Design review of a nanobody against a putative bacterial pterin-4-alpha-carbinolamine dehydratase

Target sequence: MNPLSRSSCEACSAGSKALSAEQCTALLQQLPGWQLSSTDGMAQLSKTYLFSNFSQALAFSNQVGSISEAQNHHPQLVTEWGKVTVRWWTHALAGLHRNDFIMAARTDDLAQHAEGLKSS

Starting nanobody, numbered sequentially along the chain: EVKLVESGGGLVQPGGSLRLSCAASGSTSPLLFMGWYRQTPGKQRDLVADITIFGQTRYGDSVKGRFTISRDNTKNTVYLQMNSLKPEDTAVYYCYGETMIFELYWGQGTQVTVSS

Predicted structure:
């Protein structure tokens, strides 16, 4: 288990500075299949999960939504037939915080339990 | 503060069965994850099985088909039914739980020994 997968998300708050590119690159090494992307100059974490059908994709999206509500930290979720794309970033920072990487690792944890997940 | 109390370990012959239980106290809501890791001397803890608050399960490769995890969210308790036990299943089994705010808790461990 990598360090992010068992890190506490003690402050999913907007009070910190955005991570540097070097910090993001180092953390990304712990997140197989996650990619750094940029939208309108905002750095984001992105991963696409494949499922056997729409019902399973939707169920996964709802479970990610549940942990997002519990943490008061919310991703973009794009749910399609057999596919969910998840993007994390910190809106207040217009970029990435360590909590985004922790939430990405937790998204992977949910995926490892998800019914119908296809190998990437 | 969450406290995890394990029970059900012991000595059993190969091919036998054991049922482990782990009750979480100190939390008014169900935990996000509950499950079991095991450790033999000189090795890292390995996942045995865990179960989400949503009822979805994950198993280590070596126990699939032989072990079954379940939970009762009203009692905040997780159960591990271990069937067809083998000597290689001998280990200290640790209950773990993770809250919805990702606070991780471990039990004290219970010994499972599978031998003639």
């Amino acid at each position: 288990m990598n360090p992010l997968s068992r890190s506490s998300c003690e402050a999913c708050s907007a009070g910190s500075k955005a991570l540097s590119a070097e910090q993001c690159t180092a953390l990304l090494q712990q997140l197989p299949g996650w990619q750094l992307s940029s939208t309108d100059g905002m750095a984001q974490l992105s991963k696409t999960y494949l499922f056997s059908n729409f019902s399973q994709a939707l169920a996964f999206s709802n479970q990610v939504g549940s942990i997002s509500e519990a943490q008061n930290h919310h991703p973009q979720l794009v749910t399609e037939w057999g596919k969910v794309t998840v993007r994390w970033w910190t809106h207040a920072l217009a970029g990435l915080h360590r909590n985004d990487f922790i939430m990405a690792a937790r998204t992977d944890d949910l995926a490892q339990h998800a019914e119908g997940l296809k190998s990437s | 503060e969450v406290k995890l109390v394990e029970s059900g370990g012991g000595l059993v012959q190969p091919g036998g069965s054991l049922r482990l239980s782990c009750a979480a106290s100190g939390s008014t809501s169900p935990l996000l994850f509950m499950g079991w890791y095991r450790q033999t001397p000189g090795k890292q803890r390995d996942l045995v099985a865990d179960i989400t608050i949503f009822g979805q399960t994950r198993y280590g490769d070596s126990v699939k088909g032989r072990f079954t995890i379940s939970r009762d969210n009203t009692k905040n308790t997780v159960y591990l039914q271990m069937n067809s036990l083998k000597p290689e299943d001998t280990a200290v089994y640790y209950c773990y739980g993770e809250t919805m705010i990702f606070e991780l808790y471990w039990g004290q461990g219970t010994q499972v020994t599978v031998s003639s």

All structures and binding outcomes described here come from computation, not from experiment.

The first step, D50E in CDR2, was predicted to impair binding. The nanobody's Asp50 had lain against the target's His113 and hydrogen-bonded to it. The glutamate variant could not be placed on the target with confidence, so its contacts offered no explanation. The starting design remained the incumbent.

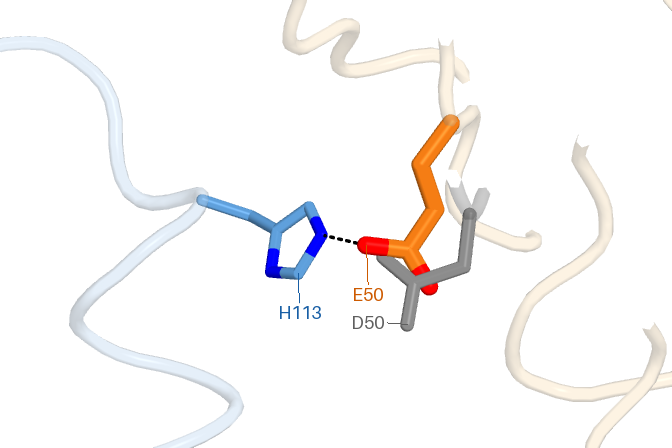
D50E near the target's His113, with the old side chain in gray, the new one in orange and target residues in blue. Throughout, dashed lines are the polar contacts of just the one model drawn; the text follows the consensus of the predictions, so the two can differ.

With F33Y in CDR1, predicted affinity increased. Phe33 had touched the target's Asp109 and His113, whereas Tyr33 kept only His113, and the nanobody's Ile101 gained a backbone hydrogen bond to the target's Ser8. The added hydroxyl had no evident partner, so the benefit may have been indirect. This design became the incumbent.

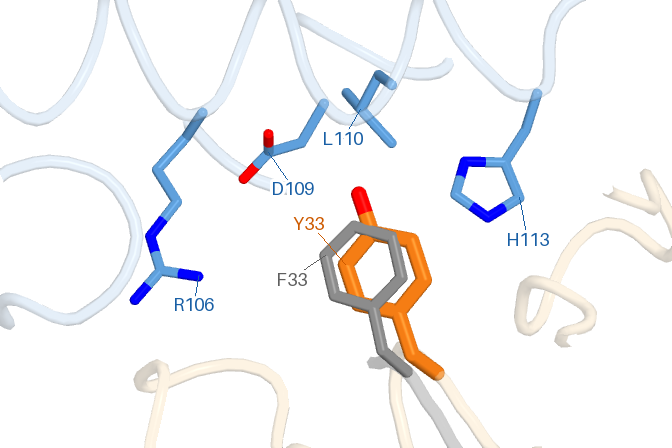
F33Y with the target's Arg106, Asp109, Leu110 and His113.

The paired edits F54W/I101T were predicted to improve binding. In CDR2, Trp54 retained the phenylalanine's contacts with the target's Gln63 and Ser66 and also reached Leu110. In CDR3, the backbone hydrogen bond of residue 101 moved from the target's Ser8 to Gln71, while neighboring Phe102 gained contact with the target's Ile67. The larger ring may have covered more hydrophobic surface, but neither edit was tested alone. Both were carried forward.

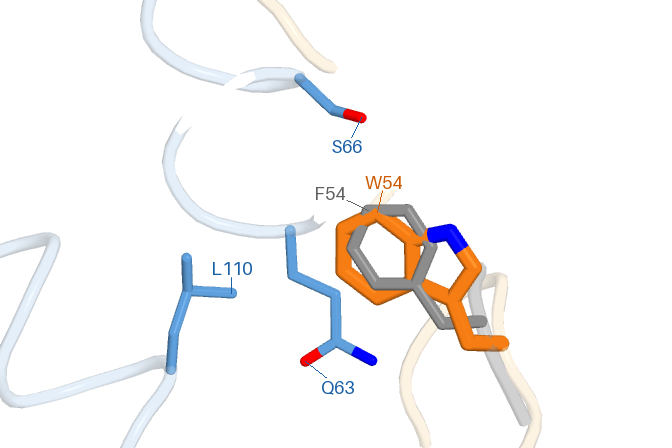
F54W with the target's Gln63, Ser66 and Leu110.

R58K in CDR2 was predicted to be helpful and joined the incumbent. Like the arginine, Lys58 hydrogen-bonded to the target's Gln112 and rested against His113. With charge and partners unchanged, the contacts did not explain the gain.

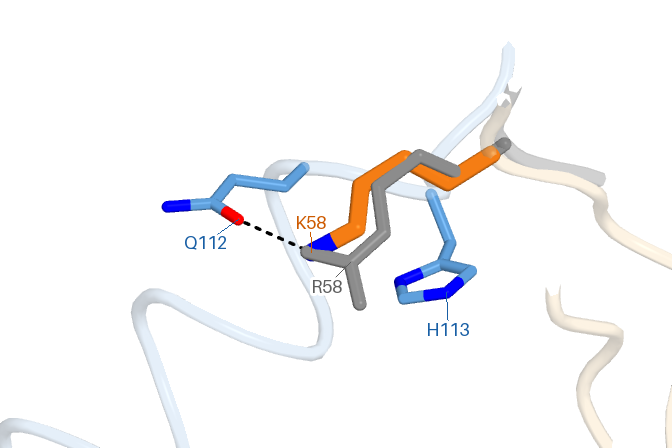
R58K with the target's Gln112 and His113.

Predicted affinity decreased sharply with F102E in CDR3. Phe102 had touched the target's Ser8, Ile67, Gln71, Met103 and Arg106, and its backbone had hydrogen-bonded to Ser8. Glu102 kept only Arg106, forming a salt bridge with it, and the nanobody's Met100 lost its hold on Ser66 and Gln71. An ion pair and a few new contacts elsewhere apparently could not replace a ring seated in a partly hydrophobic site. The edit was dropped.

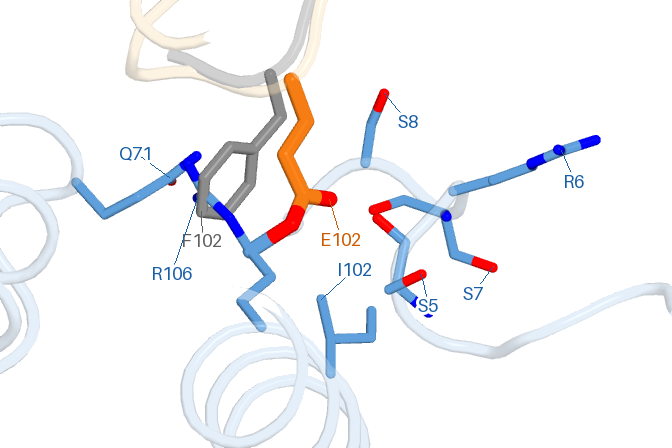
F102E with the target's Ser5, Arg6, Ser7, Ser8, Gln71, Ile102 and Arg106.

D50E, now made on the updated incumbent, was predicted to be very harmful. Glu50 still hydrogen-bonded to the target's His113 but no longer lay snugly against it. The extra methylene probably made the side chain too long to do both, and Asp50 stayed.

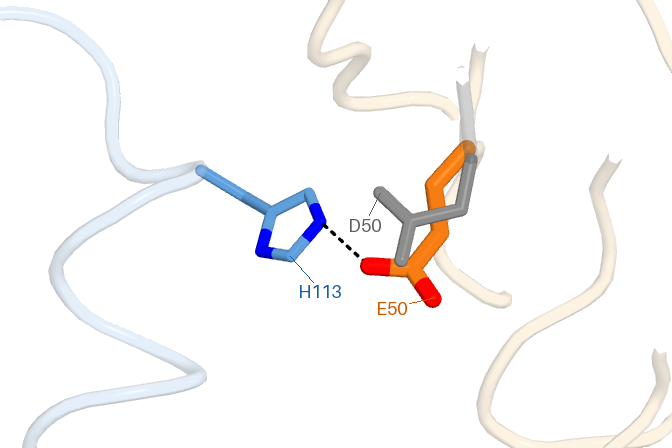
D50E with the target's His113.

The Y33H/T57Y variant was predicted to bind much more weakly and was set aside. His33 kept contact with the target's His113 and added a hydrogen bond to Asp109, but the nanobody's Asp50 lost its close fit against His113. Residue 57 in CDR2 only grazed His113, whether threonine or tyrosine. This step alone could not apportion the loss between the edits.

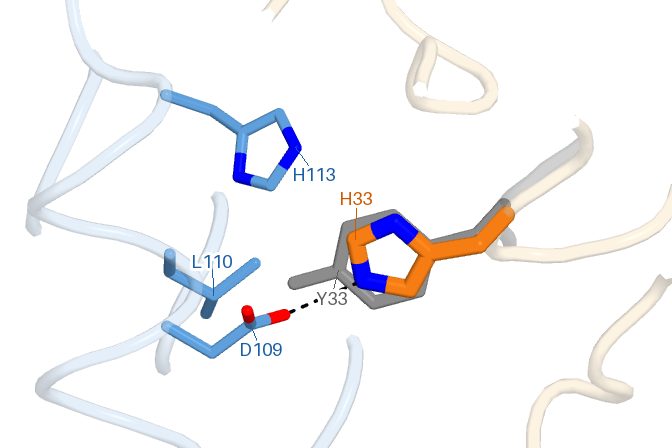
Y33H with the target's Asp109, Leu110 and His113.

F102Y left predicted affinity about the same. Tyr102 kept the target's Arg106, but exchanged the phenylalanine's other partners for Ser5, Arg6 and a hydrogen bond to Asp109. The nanobody's Thr101 and Leu104 gained contacts, while the Leu32 contact with Ile67, the Glu98 salt bridge to Arg106 and the Met100 backbone bond to Gln71 disappeared. Gains and losses seemed to cancel, and the incumbent kept Phe102.

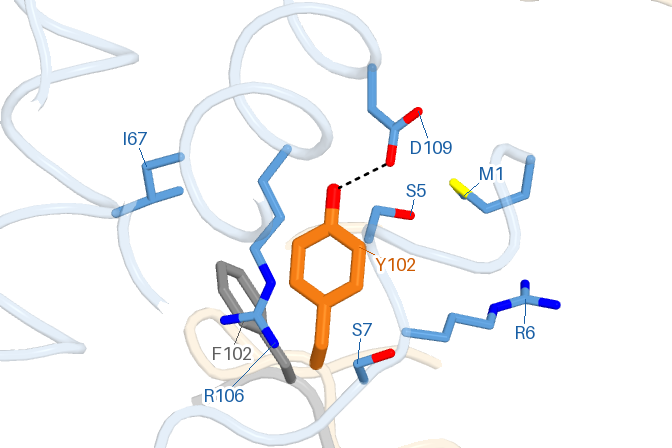
F102Y with the target's Met1, Ser5, Arg6, Ser7, Ile67, Arg106 and Asp109.

For D50L/T52I in CDR2, predicted affinity was much lower. Leu50 could not make the aspartate's hydrogen bond and hardly reached the target's His113, although Ile52 touched that residue as the threonine had. The nanobody's Gln56 also lost its hydrogen bond to Gln63, and Phe102 came away from Ser8. Depriving the histidine of a polar partner was a plausible cause, though the edits were not separated. Neither was kept.

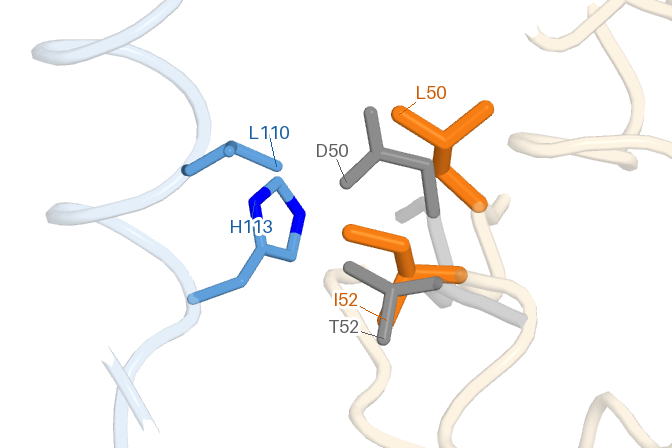
D50L/T52I with the target's Leu110 and His113.

Q56Y in CDR2 was predicted to be harmless but no real improvement, so the incumbent stood. Gln56 had hydrogen-bonded to the target's Gln63 and touched His113. Tyr56 lay across both and reached Glu115, while the nanobody's Trp54 lost Leu110. Broader surface contact may have offset the missing hydrogen bond.

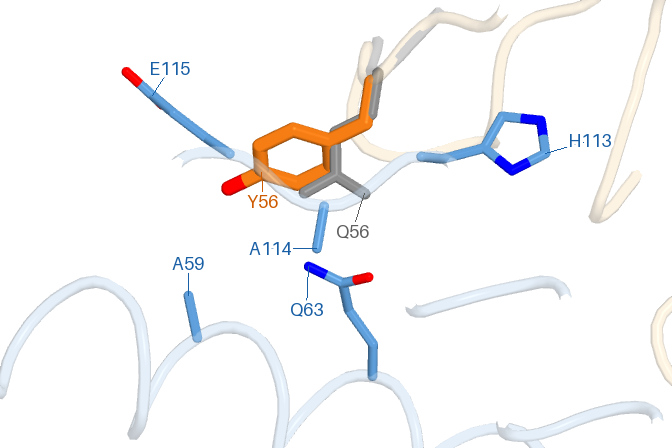
Q56Y with the target's Ala59, Gln63, His113, Ala114 and Glu115.

M100S in CDR3 was predicted to impair binding. Met100 had stretched over the target's helical Ser66, Ile67 and Ala70, with a backbone hydrogen bond to Gln71. Ser100 only brushed Ala70 and Gln71, and was probably too short and polar to cover this patch. The methionine was retained.

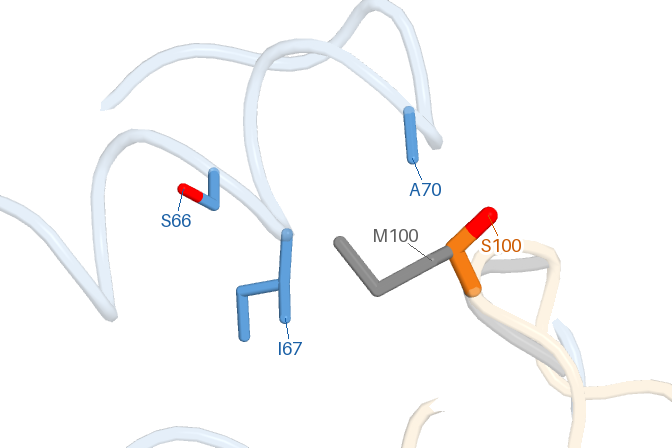
M100S with the target's Ser66, Ile67 and Ala70.

Y33T/F102N brought a large decrease in predicted affinity and was discarded. It removed both the ring against the target's His113 and the ring beside Ile67, Met103 and Arg106. The modelled complex was too uncertain to reveal new contacts or show which edit mattered more.

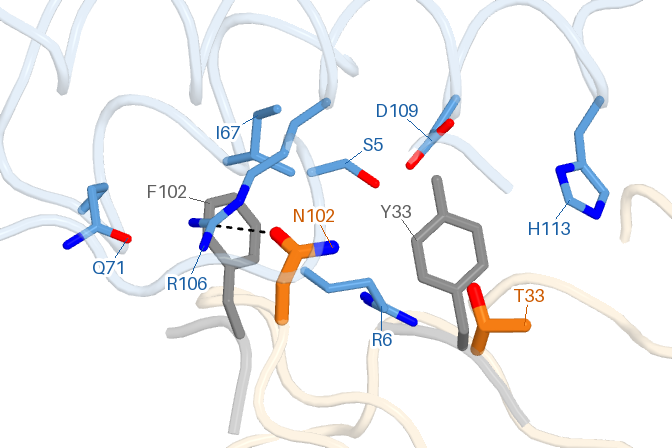
Y33T/F102N with the target's Ser5, Arg6, Ile67, Gln71, Arg106, Asp109 and His113.

Y33H by itself was predicted to impair binding severely, so the earlier loss with Y33H/T57Y did not require T57Y. His33 still touched the target's His113, but the interface shifted. The nanobody's Leu32 moved from Ile67 to Leu110, Glu98 lost its salt bridge and Met100 lost its backbone bond, despite new contacts from Gln56 and Thr101. The smaller, more polar ring may have supported the surrounding loops less well. Tyr33 stayed.

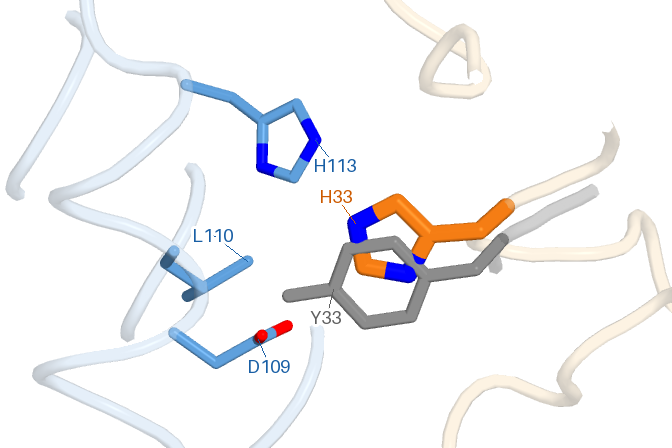
Y33H with the target's Asp109, Leu110 and His113.

Predicted affinity was lower with T52S, which was not adopted. Thr52 had leaned on the target's His113, whereas Ser52 made no lasting contact with the target. Since both carry a hydroxyl, the threonine's methyl group probably supplied the fit.

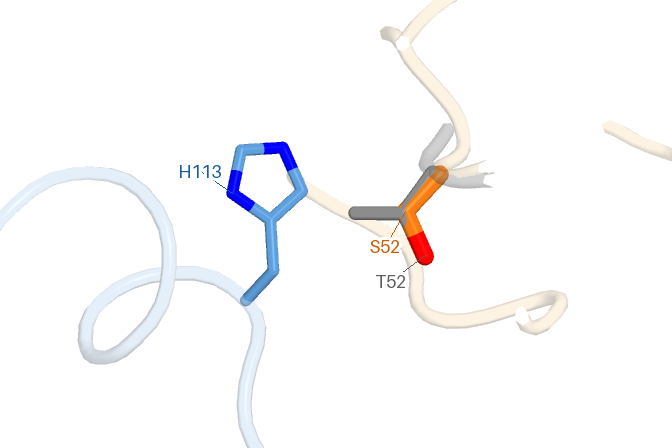
T52S with the target's His113.

The Y33A variant was predicted to bind far more weakly than the incumbent. Ala33 lost contact with the target's His113, and the backbone hydrogen bonds from Met100 to Gln71 and from Phe102 to Ser8 vanished too. This suggested that the ring also helped position CDR3. The edit was rejected.

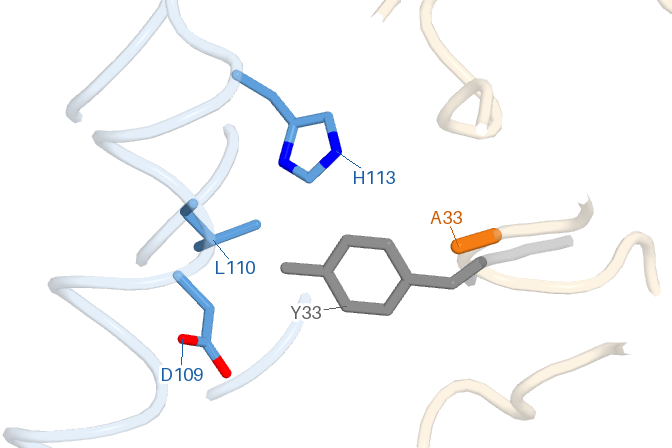
Y33A with the target's Asp109, Leu110 and His113.

Y33L was predicted to be strongly harmful and was likewise rejected. Leu33 scarcely met the target's His113, Asp50 lost its close fit there, and the same two CDR3 backbone bonds were lost. Hydrophobic bulk apparently could not stand in for the flat ring of tyrosine or phenylalanine.

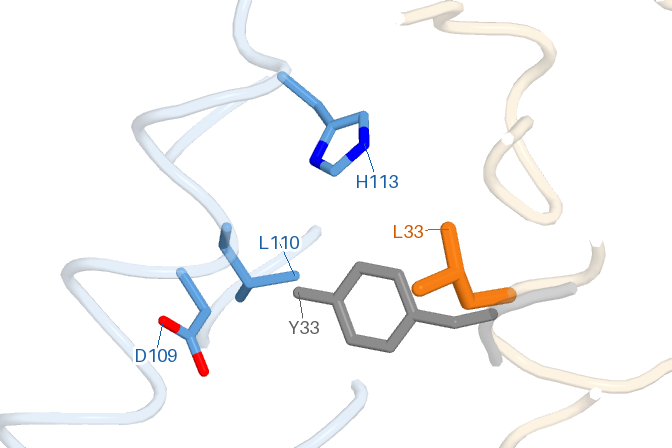
Y33L with the target's Asp109, Leu110 and His113.

The best design overall carried F33Y/F54W/R58K/I101T. It had a confidently modelled interface and was predicted to bind much more tightly than the starting nanobody.

Final sequence: EVKLVESGGGLVQPGGSLRLSCAASGSTSPLLYMGWYRQTPGKQRDLVADITIWGQTKYGDSVKGRFTISRDNTKNTVYLQMNSLKPEDTAVYYCYGETMTFELYWGQGTQVTVSS

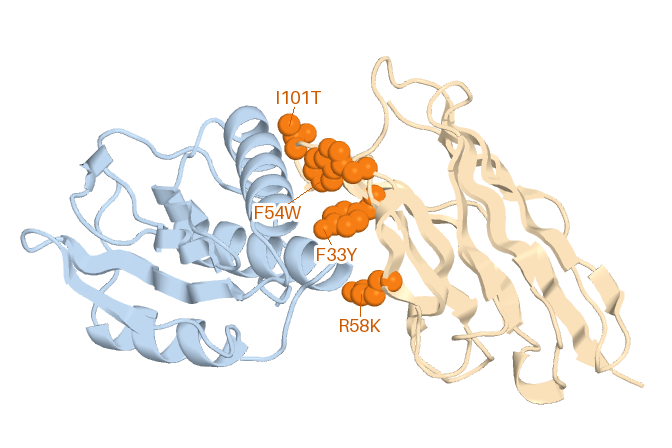
The whole final complex, with the target in pale blue, the nanobody in pale orange and the side chains that differ from the start as orange spheres.

The predictions favor a binder that closely surrounds the target's His113. That means a six-membered aromatic ring at binder position 33, preferably tyrosine, a short hydrogen-bonding aspartate at 50 and threonine rather than serine at 52. Lysine is preferred over arginine at 58, where it also bonds to the target's Gln112, while 56 accepts glutamine or tyrosine. Trp54, over the target's Gln63, Ser66 and Leu110, and Thr101, bonded through its backbone to Gln71, are supported only as a pair.

In CDR3, the predictions favor a long hydrophobic side chain at 100 over the target's Ile67 and Ala70, and an aromatic ring at 102 beside Arg106. The binder's Leu32 against Ile67 and its Glu98 salt bridge to Arg106 complete the interface, although neither was edited. The changes to avoid are histidine or a nonaromatic residue at 33, a longer acid at 50, serine at 52 or 100, and trading the ring at 102 for a negative charge, even one that forms a salt bridge.